Student: A tryptophan sits amid helical leucines and aspartates at this site on a bacterial VRR-NUC domain-containing protein. What does a nanobody need to bind there?

The target is: MPGLERDATRWGRRTVTASRCPDDRISEKAFSQLVVDLAHLLGWSVYRTWLSVRSPAGFPDLVLAKPGRPLILAELKSERGRLSPAQEQWLAVLRQVPGIAVFVWRPSDWDAIVAVLQGVGDGAAP

The starting nanobody is: QVQLQESGGGLVQPGGSLRLSCAASGSISSIKQMGWYRQVPGKERELVATILSTGGTQFADSARGRFTISRGNAKNTVYLQMNNLKPEDTAVYYCWSLSRSGGLSRTWGQGTQVTVSS

Computed backbone of the complex, before any changes:
């Protein structure tokens, strides 16, 4: 009868939290600096909003500008970092603004970040 | 885990050349990108050159036209050819890699000293 399952499933009912960052995972701070370094190398002007005394709460971390390219506003998060309510409110507004590109970038997005910053989205040869 | 070993640093006169090598070992199939940083004492590390995941190479303005970056045939070694060296190129040069094996991780080499002395 199926009412008495005393197998090792007490192990299967345990919630495994994967909230902890492994020792070899890049931190949000290191990730942010990596994005900034790459953007500079690829010819972007970079504004870090957290260096501004007048930056409002929740505005994206980076503003990236390059002639001939849409303005980029990017929120940088660790892989498991959550957006604050203020960040979500800003992103919702900014995504409705025509002519700009708005991102939430995490380390898992690295290849996409590189492609965006290079402008390789239409199949151009290297 | 990836380990990086630099070589090729040294003392050179202005106008001279050096070739840095970076050999990767360990979990090299997970490497997505490699490049070179440098650090002048008292300053932050500066990204100097990289081979991007798309295959393109990029250089800091201070290195453009003088430095080239390439990969060896096995793709686990990266070379930085530095020509027409100037005293302001004096720094510790660090090989650097990004790996993905579930999560993104960054590995540094031990650093190799480049000294350009007038």
């Amino acid at each position: 009868m199926p009412g008495l399952e005393r197998d090792a499933t007490r192990w299967g009912r345990r919630t495994v939290t994967a909230s902890r960052c492994p020792d070899d995972r890049i931190s949000e701070k290191a990730f942010s600096q990596l994005v900034v370094d790459l953007a500079h190398l690829l010819g972007w002007s970079v504004y870090r909003t957290w260096l501004s005394v007048r930056s409002p709460a929740g505005f994206p971390d980076l503003v990236l500008a390059k002639p001939g390219r849409p303005l980029i506003l990017a929120e940088l998060k660790s892989e498991r970092g959550r957006l604050s309510p203020a960040q979500e409110q800003w992103l919702a507004v900014l995504r409705q603004v025509p002519g700009i590109a708005v991102f939430v970038w995490r380390p898992s997005d690295w290849d996409a970040i590189v492609a965006v910053l290079q402008g390789v989205g239409d199949g151009a040869a290297p | 885990q990836v380990q990086l070993q630099e070589s090729g640093g040294g003392l050179v006169q202005p106008g001279g050349s050096l070739r840095l090598s970076c050999a990767a070992s360990g979990s090299i199939s997970s490497i997505k990108q490699m490049g070179w940083y440098r650090q002048v004492p008292g300053k932050e590390r500066e990204l100097v050159a990289t081979i991007l995941s798309t295959g393109g190479t990029q250089f800091a303005d201070s290195a453009r036209g003088r430095f080239t970056i390439s990969r060896g045939n096995a793709k686990n070694t990266v070379y930085l050819q530095m020509n027409n060296l100037k005293p302001e190129d004096t720094a510790v040069y660090y090989c650097w890699s990004l790996s993905r094996s579930g999560g993104l991780s960054r590995t540094w080499g031990q650093g190799t000293q480049v000294t350009v002395s007038s």

Tutor: That is target Trp110, which binder Gln33, Leu98 and Leu104 surround, numbering each chain sequentially. Every structure and effect here is computed, and none is measured. Each mutant is compared with the template, the best design so far.

Student: What does p.Ser101Arg/p.Arg106Gln do to the binder?

Tutor: Predicted binding is improved, and both mutations enter the template. In CDR3, residue 101 has no stable contact either way. Residue 106 still brushes target Ile26 and Ala30, trading Asp24 for Leu34, while binder Leu52 leaves target Gln118. These small changes don't explain the gain.

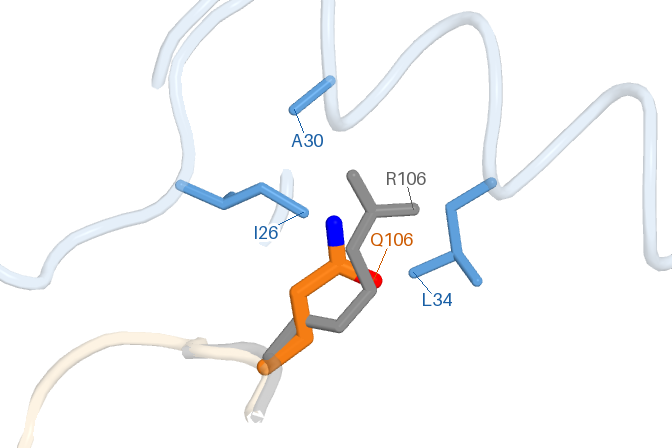
Mutation p.Arg106Gln near target Ile26, Ala30 and Leu34, with the old side chain overlaid in gray, the new in orange and the target in blue. Here and below, any dashes link polar atoms that lie close in one sampled model; the text follows the consensus of the predictions, so the two can differ.

Student: And p.Ser27Tyr/p.Leu104Ile?

Tutor: Predicted affinity decreases. Residue 27 in CDR1 has no steady partner. Ile104 keeps the backbone hydrogen bond to target Ile26 but loses Trp110, and the binder shifts. Isoleucine's earlier branch may fit less well.

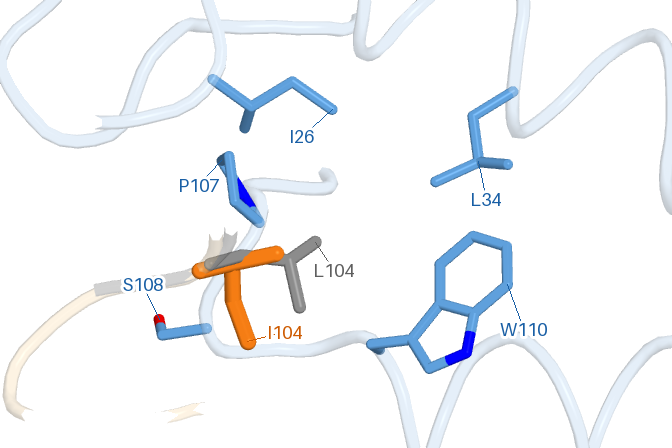
Mutation p.Leu104Ile beside target Ile26, Pro107 and Trp110.

Student: What about p.Gln33Phe/p.Leu98Phe?

Tutor: It is expected to hurt badly. Gln33 hydrogen-bonds to target Trp110, and Leu98 lies against Leu34 and Trp110, but the mutant cannot be placed reliably. Lost hydrogen bonding or added bulk could be responsible.

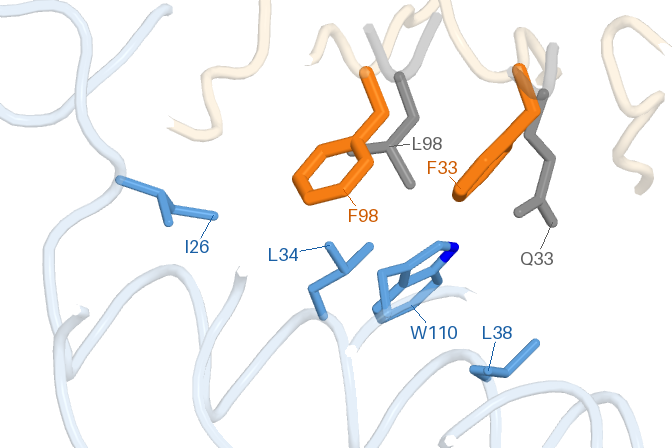
Mutations p.Gln33Phe/p.Leu98Phe with target Leu34 and Trp110.

Student: How does p.Arg101Tyr/p.Leu104Phe fare?

Tutor: Predicted binding is greatly reduced. Tyr101 grazes target Asp24 and Phe104 keeps leucine's partners, but binder Leu98 loses target Leu34, perhaps displaced by a new ring.

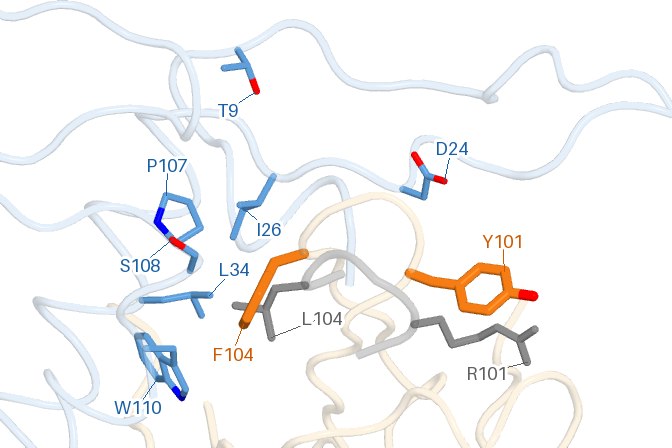
Mutations p.Arg101Tyr/p.Leu104Phe near target Asp24, Ile26 and Trp110.

Student: And p.Phe59Tyr?

Tutor: Predicted binding is unchanged, so the template stays. Either CDR2 ring only skims target Leu41. The pose moves, taking binder Thr50 and Gln58 off Leu41 at no evident cost.

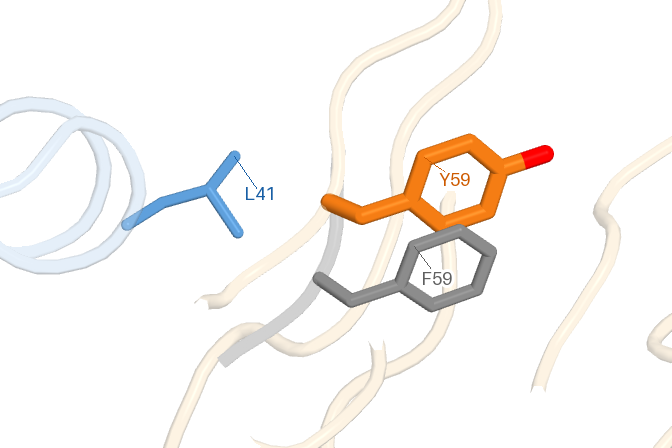
Mutation p.Phe59Tyr beside target Leu41.

Student: What of p.Ser27Thr/p.Leu98Phe?

Tutor: The predicted effect is strongly negative, again without a trustworthy pose. Binder Gln33 is intact here, so suspicion falls on Phe98, which may be too large for the space by target Leu34 and Trp110.

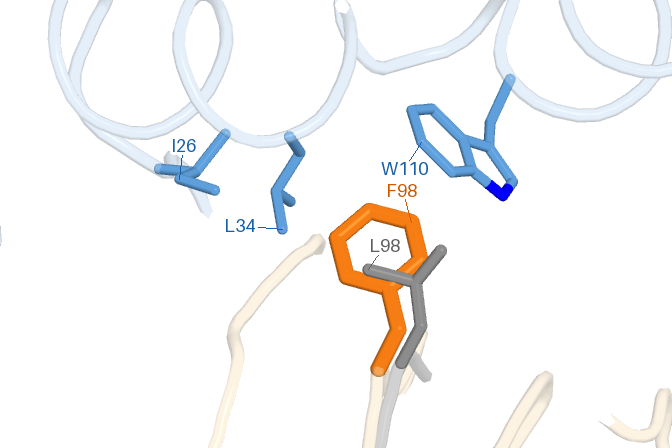
Mutation p.Leu98Phe with target Ile26, Leu34 and Trp110.

Student: And p.Ser27Arg?

Tutor: Predicted affinity holds level. Neither residue engages the target steadily, which suggests that position 27 is tolerant and the accompanying mutations account for the earlier losses.

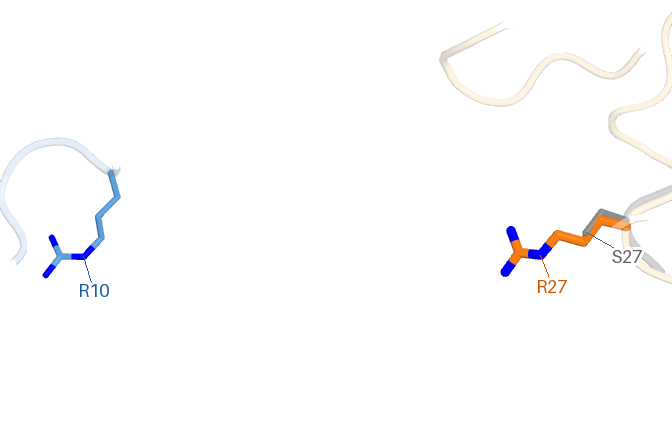
Mutation p.Ser27Arg with target Arg10.

Student: What does p.Leu104Phe do alone?

Tutor: It is predicted to impair binding. The ring adds target Leu34 to its partners, but the pose shifts, and binder Leu98 and Thr50 lose target Leu34 and Leu41 respectively. Phe104 seems to compete with Leu98. The larger drop alongside Tyr101 suggests that tyrosine adds its own cost.

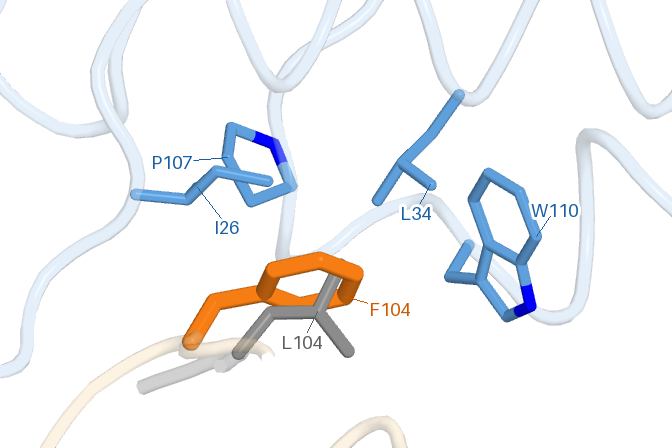
Mutation p.Leu104Phe among target Ile26, Leu34, Pro107 and Trp110.

Student: How about p.Lys32Val?

Tutor: The predicted effect is neutral. Lys32's salt bridge to target Asp111 disappears, but binder Arg100 forms one instead, plausibly compensating.

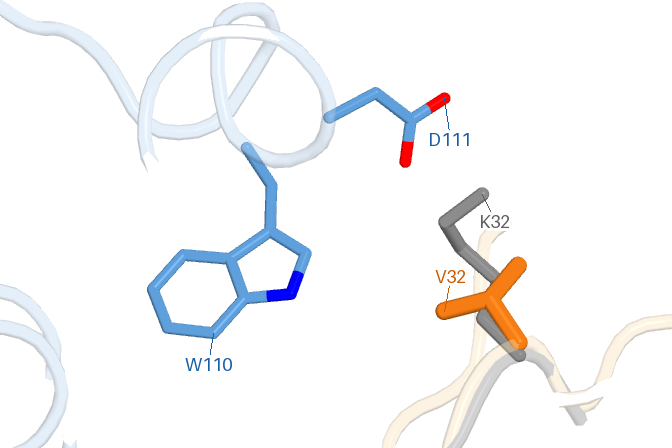
Mutation p.Lys32Val near target Trp110 and Asp111.

Student: And p.Leu104Ile alone?

Tutor: Predicted binding is reduced. Ile104 holds target Ile26 and Pro107 but loses Trp110, while binder Thr50 and Gln58 slide off target Leu41. Leucine and isoleucine are isomers, so shape probably matters here.

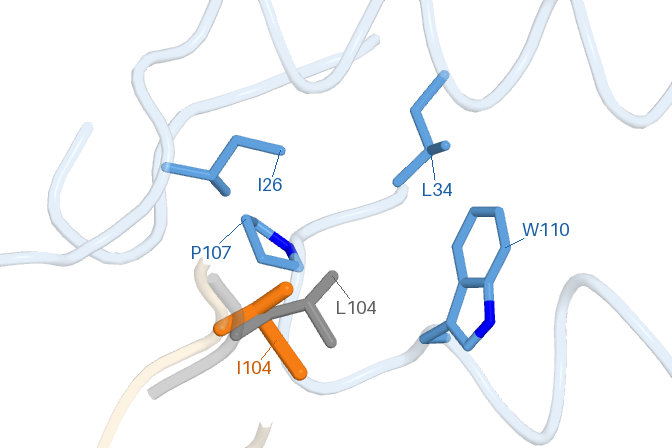
Mutation p.Leu104Ile with target Ile26, Pro107 and Trp110.

Student: What about p.Arg100Lys?

Tutor: It is expected neither to help nor to hurt. Arginine lightly touches target Pro107, Ser108, Trp110 and Asp111, whereas lysine keeps the charge and grazes only Ser108. Those glancing contacts appear dispensable.

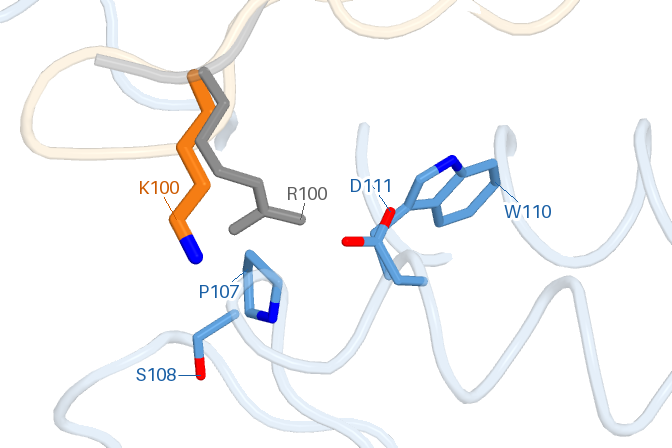
Mutation p.Arg100Lys near target Pro107, Ser108 and Asp111.

Student: And p.Arg101Ser/p.Leu104Ile?

Tutor: Predicted affinity decreases. Residue 101 remains unengaged, Ile104 again loses target Trp110, and binder Leu98 leaves target Leu34. The outcome resembles that of Ile104 alone, so restoring serine seems to matter little.

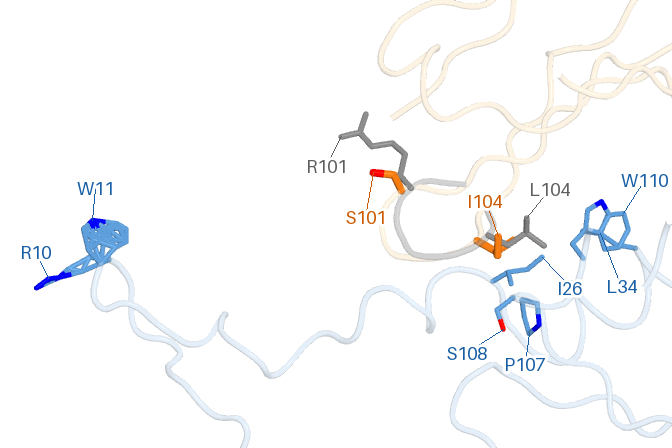
Mutations p.Arg101Ser/p.Leu104Ile with target Ile26, Leu34 and Trp110.

Student: What happens with p.Arg101Lys/p.Ser105Pro?

Tutor: It is predicted to impair binding severely. Lys101 finds no stable partner and residue 105 still brushes target Asp24, but the binder moves and Leu104 loses its backbone hydrogen bond to target Ile26. Proline's rigid ring may bend the neighboring backbone out of position.

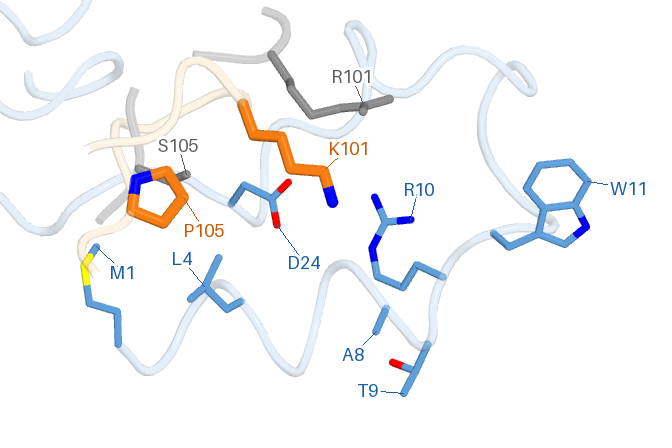
Mutations p.Arg101Lys/p.Ser105Pro near target Arg10, Trp11 and Asp24.

Student: And p.Met34Ile?

Tutor: Predicted affinity increases, and Ile34 joins the template. Neither side chain contacts the target steadily, yet the pose changes. Binder Gln33 now rests against target Trp110, and Leu52 against Val114 and Gln118, while binder Thr50 and Leu104 release Leu41 and Trp110 respectively. This CDR1 position usually faces the nanobody's core, so it may act by repositioning the loops.

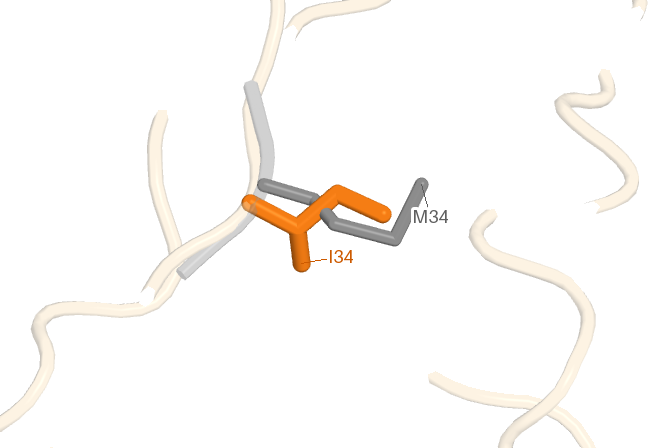
Mutation p.Met34Ile, with no target residue near enough to draw.

Student: What does p.Gln58Leu do?

Tutor: Predicted binding is unchanged. Both residues lie against target Leu41 and Leu42, so extra hydrophobicity brings no apparent benefit. Binder Leu104 replaces Gln33 in packing against target Trp110, Leu52 leaves target Gln118, and Ser53 loses its hydrogen bond to target Asp111.

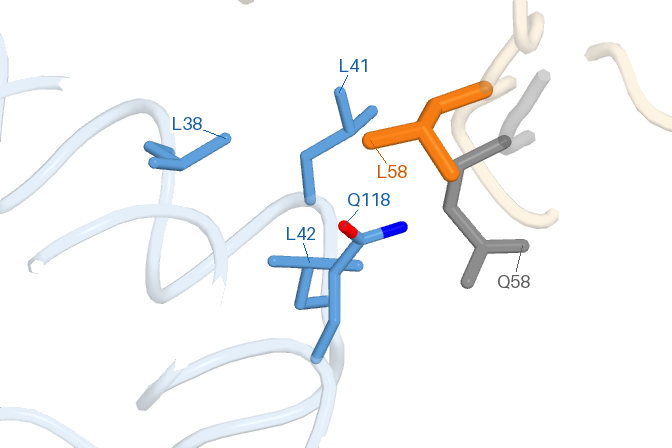
Mutation p.Gln58Leu beside target Leu38, Leu41 and Leu42.

Student: And p.Leu52Phe/p.Gln58Leu?

Tutor: Predicted affinity stays about the same. Phe52 keeps target Val114 but gives up Gln118, which Leu58 now reaches. As the pose shifts, binder Leu47 and Ser53 lose target Asp37 and Asp111 respectively. CDR2 appears able to redistribute its contacts.

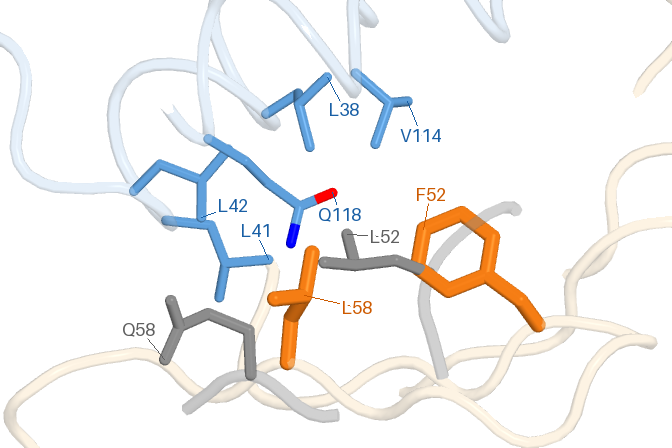
Mutations p.Leu52Phe/p.Gln58Leu with target Leu41, Val114 and Gln118.

Student: How about p.Leu52Phe/p.Gly56Ile?

Tutor: The predicted effect is neutral, and the template is kept. Phe52 again holds target Val114 without Gln118, while residue 56 stays unengaged. Binder Thr54 loses Val114, and Leu104 again takes over from Gln33 against target Trp110, possibly offsetting the losses.

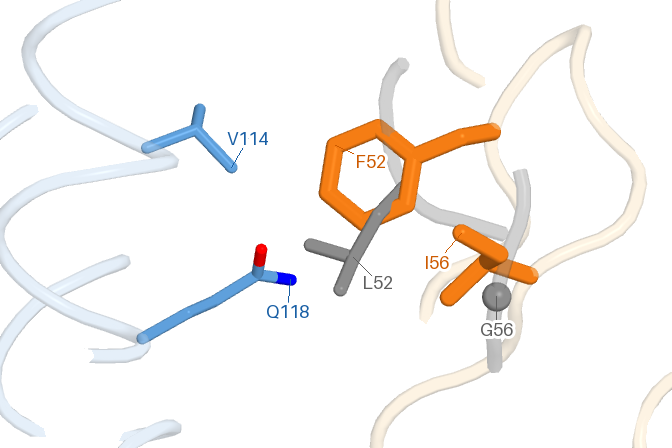
Mutations p.Leu52Phe/p.Gly56Ile near target Val114 and Gln118, with the old binder overlaid on the new pose.

Student: And p.Leu98Asp?

Tutor: Predicted binding is sharply reduced, and no dependable pose emerges. Leucine's place by target Leu34 and Trp110 is hydrophobic, and burying a carboxylate there is probably costly. Together with the Phe98 mutants, this suggests a need for a nonpolar side chain of moderate size.

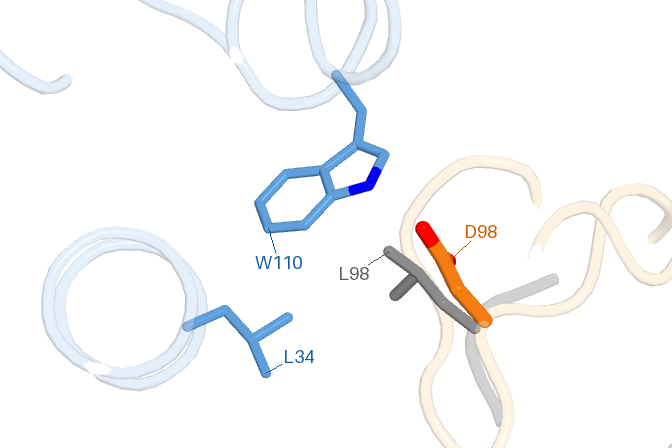
Mutation p.Leu98Asp laid onto the template's pose, beside target Leu34 and Trp110.

Student: Which design is best overall?

Tutor: The one carrying p.Met34Ile/p.Ser101Arg/p.Arg106Gln, whose predicted binding is greatly improved over the start, with a confidently modelled interface.

Its sequence is: QVQLQESGGGLVQPGGSLRLSCAASGSISSIKQIGWYRQVPGKERELVATILSTGGTQFADSARGRFTISRGNAKNTVYLQMNNLKPEDTAVYYCWSLSRRGGLSQTWGQGTQVTVSS

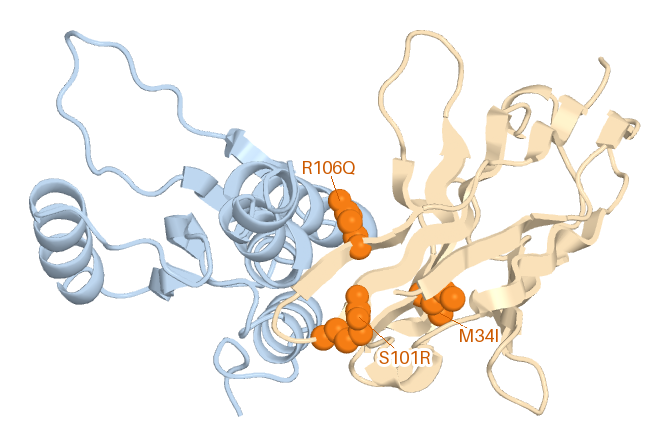
The final complex, with the target pale blue, the binder pale orange and the changed side chains as orange spheres.

Student: So what does this target want from a binder?

Tutor: The predictions favor closely fitted hydrophobic packing edged with hydrogen bonds. Binder Leu98 covers target Leu34 and Trp110, Trp96 and Gln106 also lean on Leu34, and Gln33 hydrogen-bonds to Trp110, with Ile34 apparently helping indirectly. Binder Leu104 fits against target Ile26 and Pro107, its backbone bonded to Ile26.

Around them, binder Tyr37 hydrogen-bonds to target Asp37, Leu47 and Gln58 cover target Leu41, Leu52 and Thr54 meet target Val114 and Gln118, and Lys32 and Ser53 give target Asp111 polar partners. Binder positions 27, 32, 52, 56, 58, 59 and 100 accept some change without predicted gain. The predictions favor keeping leucine at both 98 and 104, and avoiding aspartate at 98, isoleucine or phenylalanine at 104, and probably phenylalanine at 98, tyrosine at 101 and proline at 105.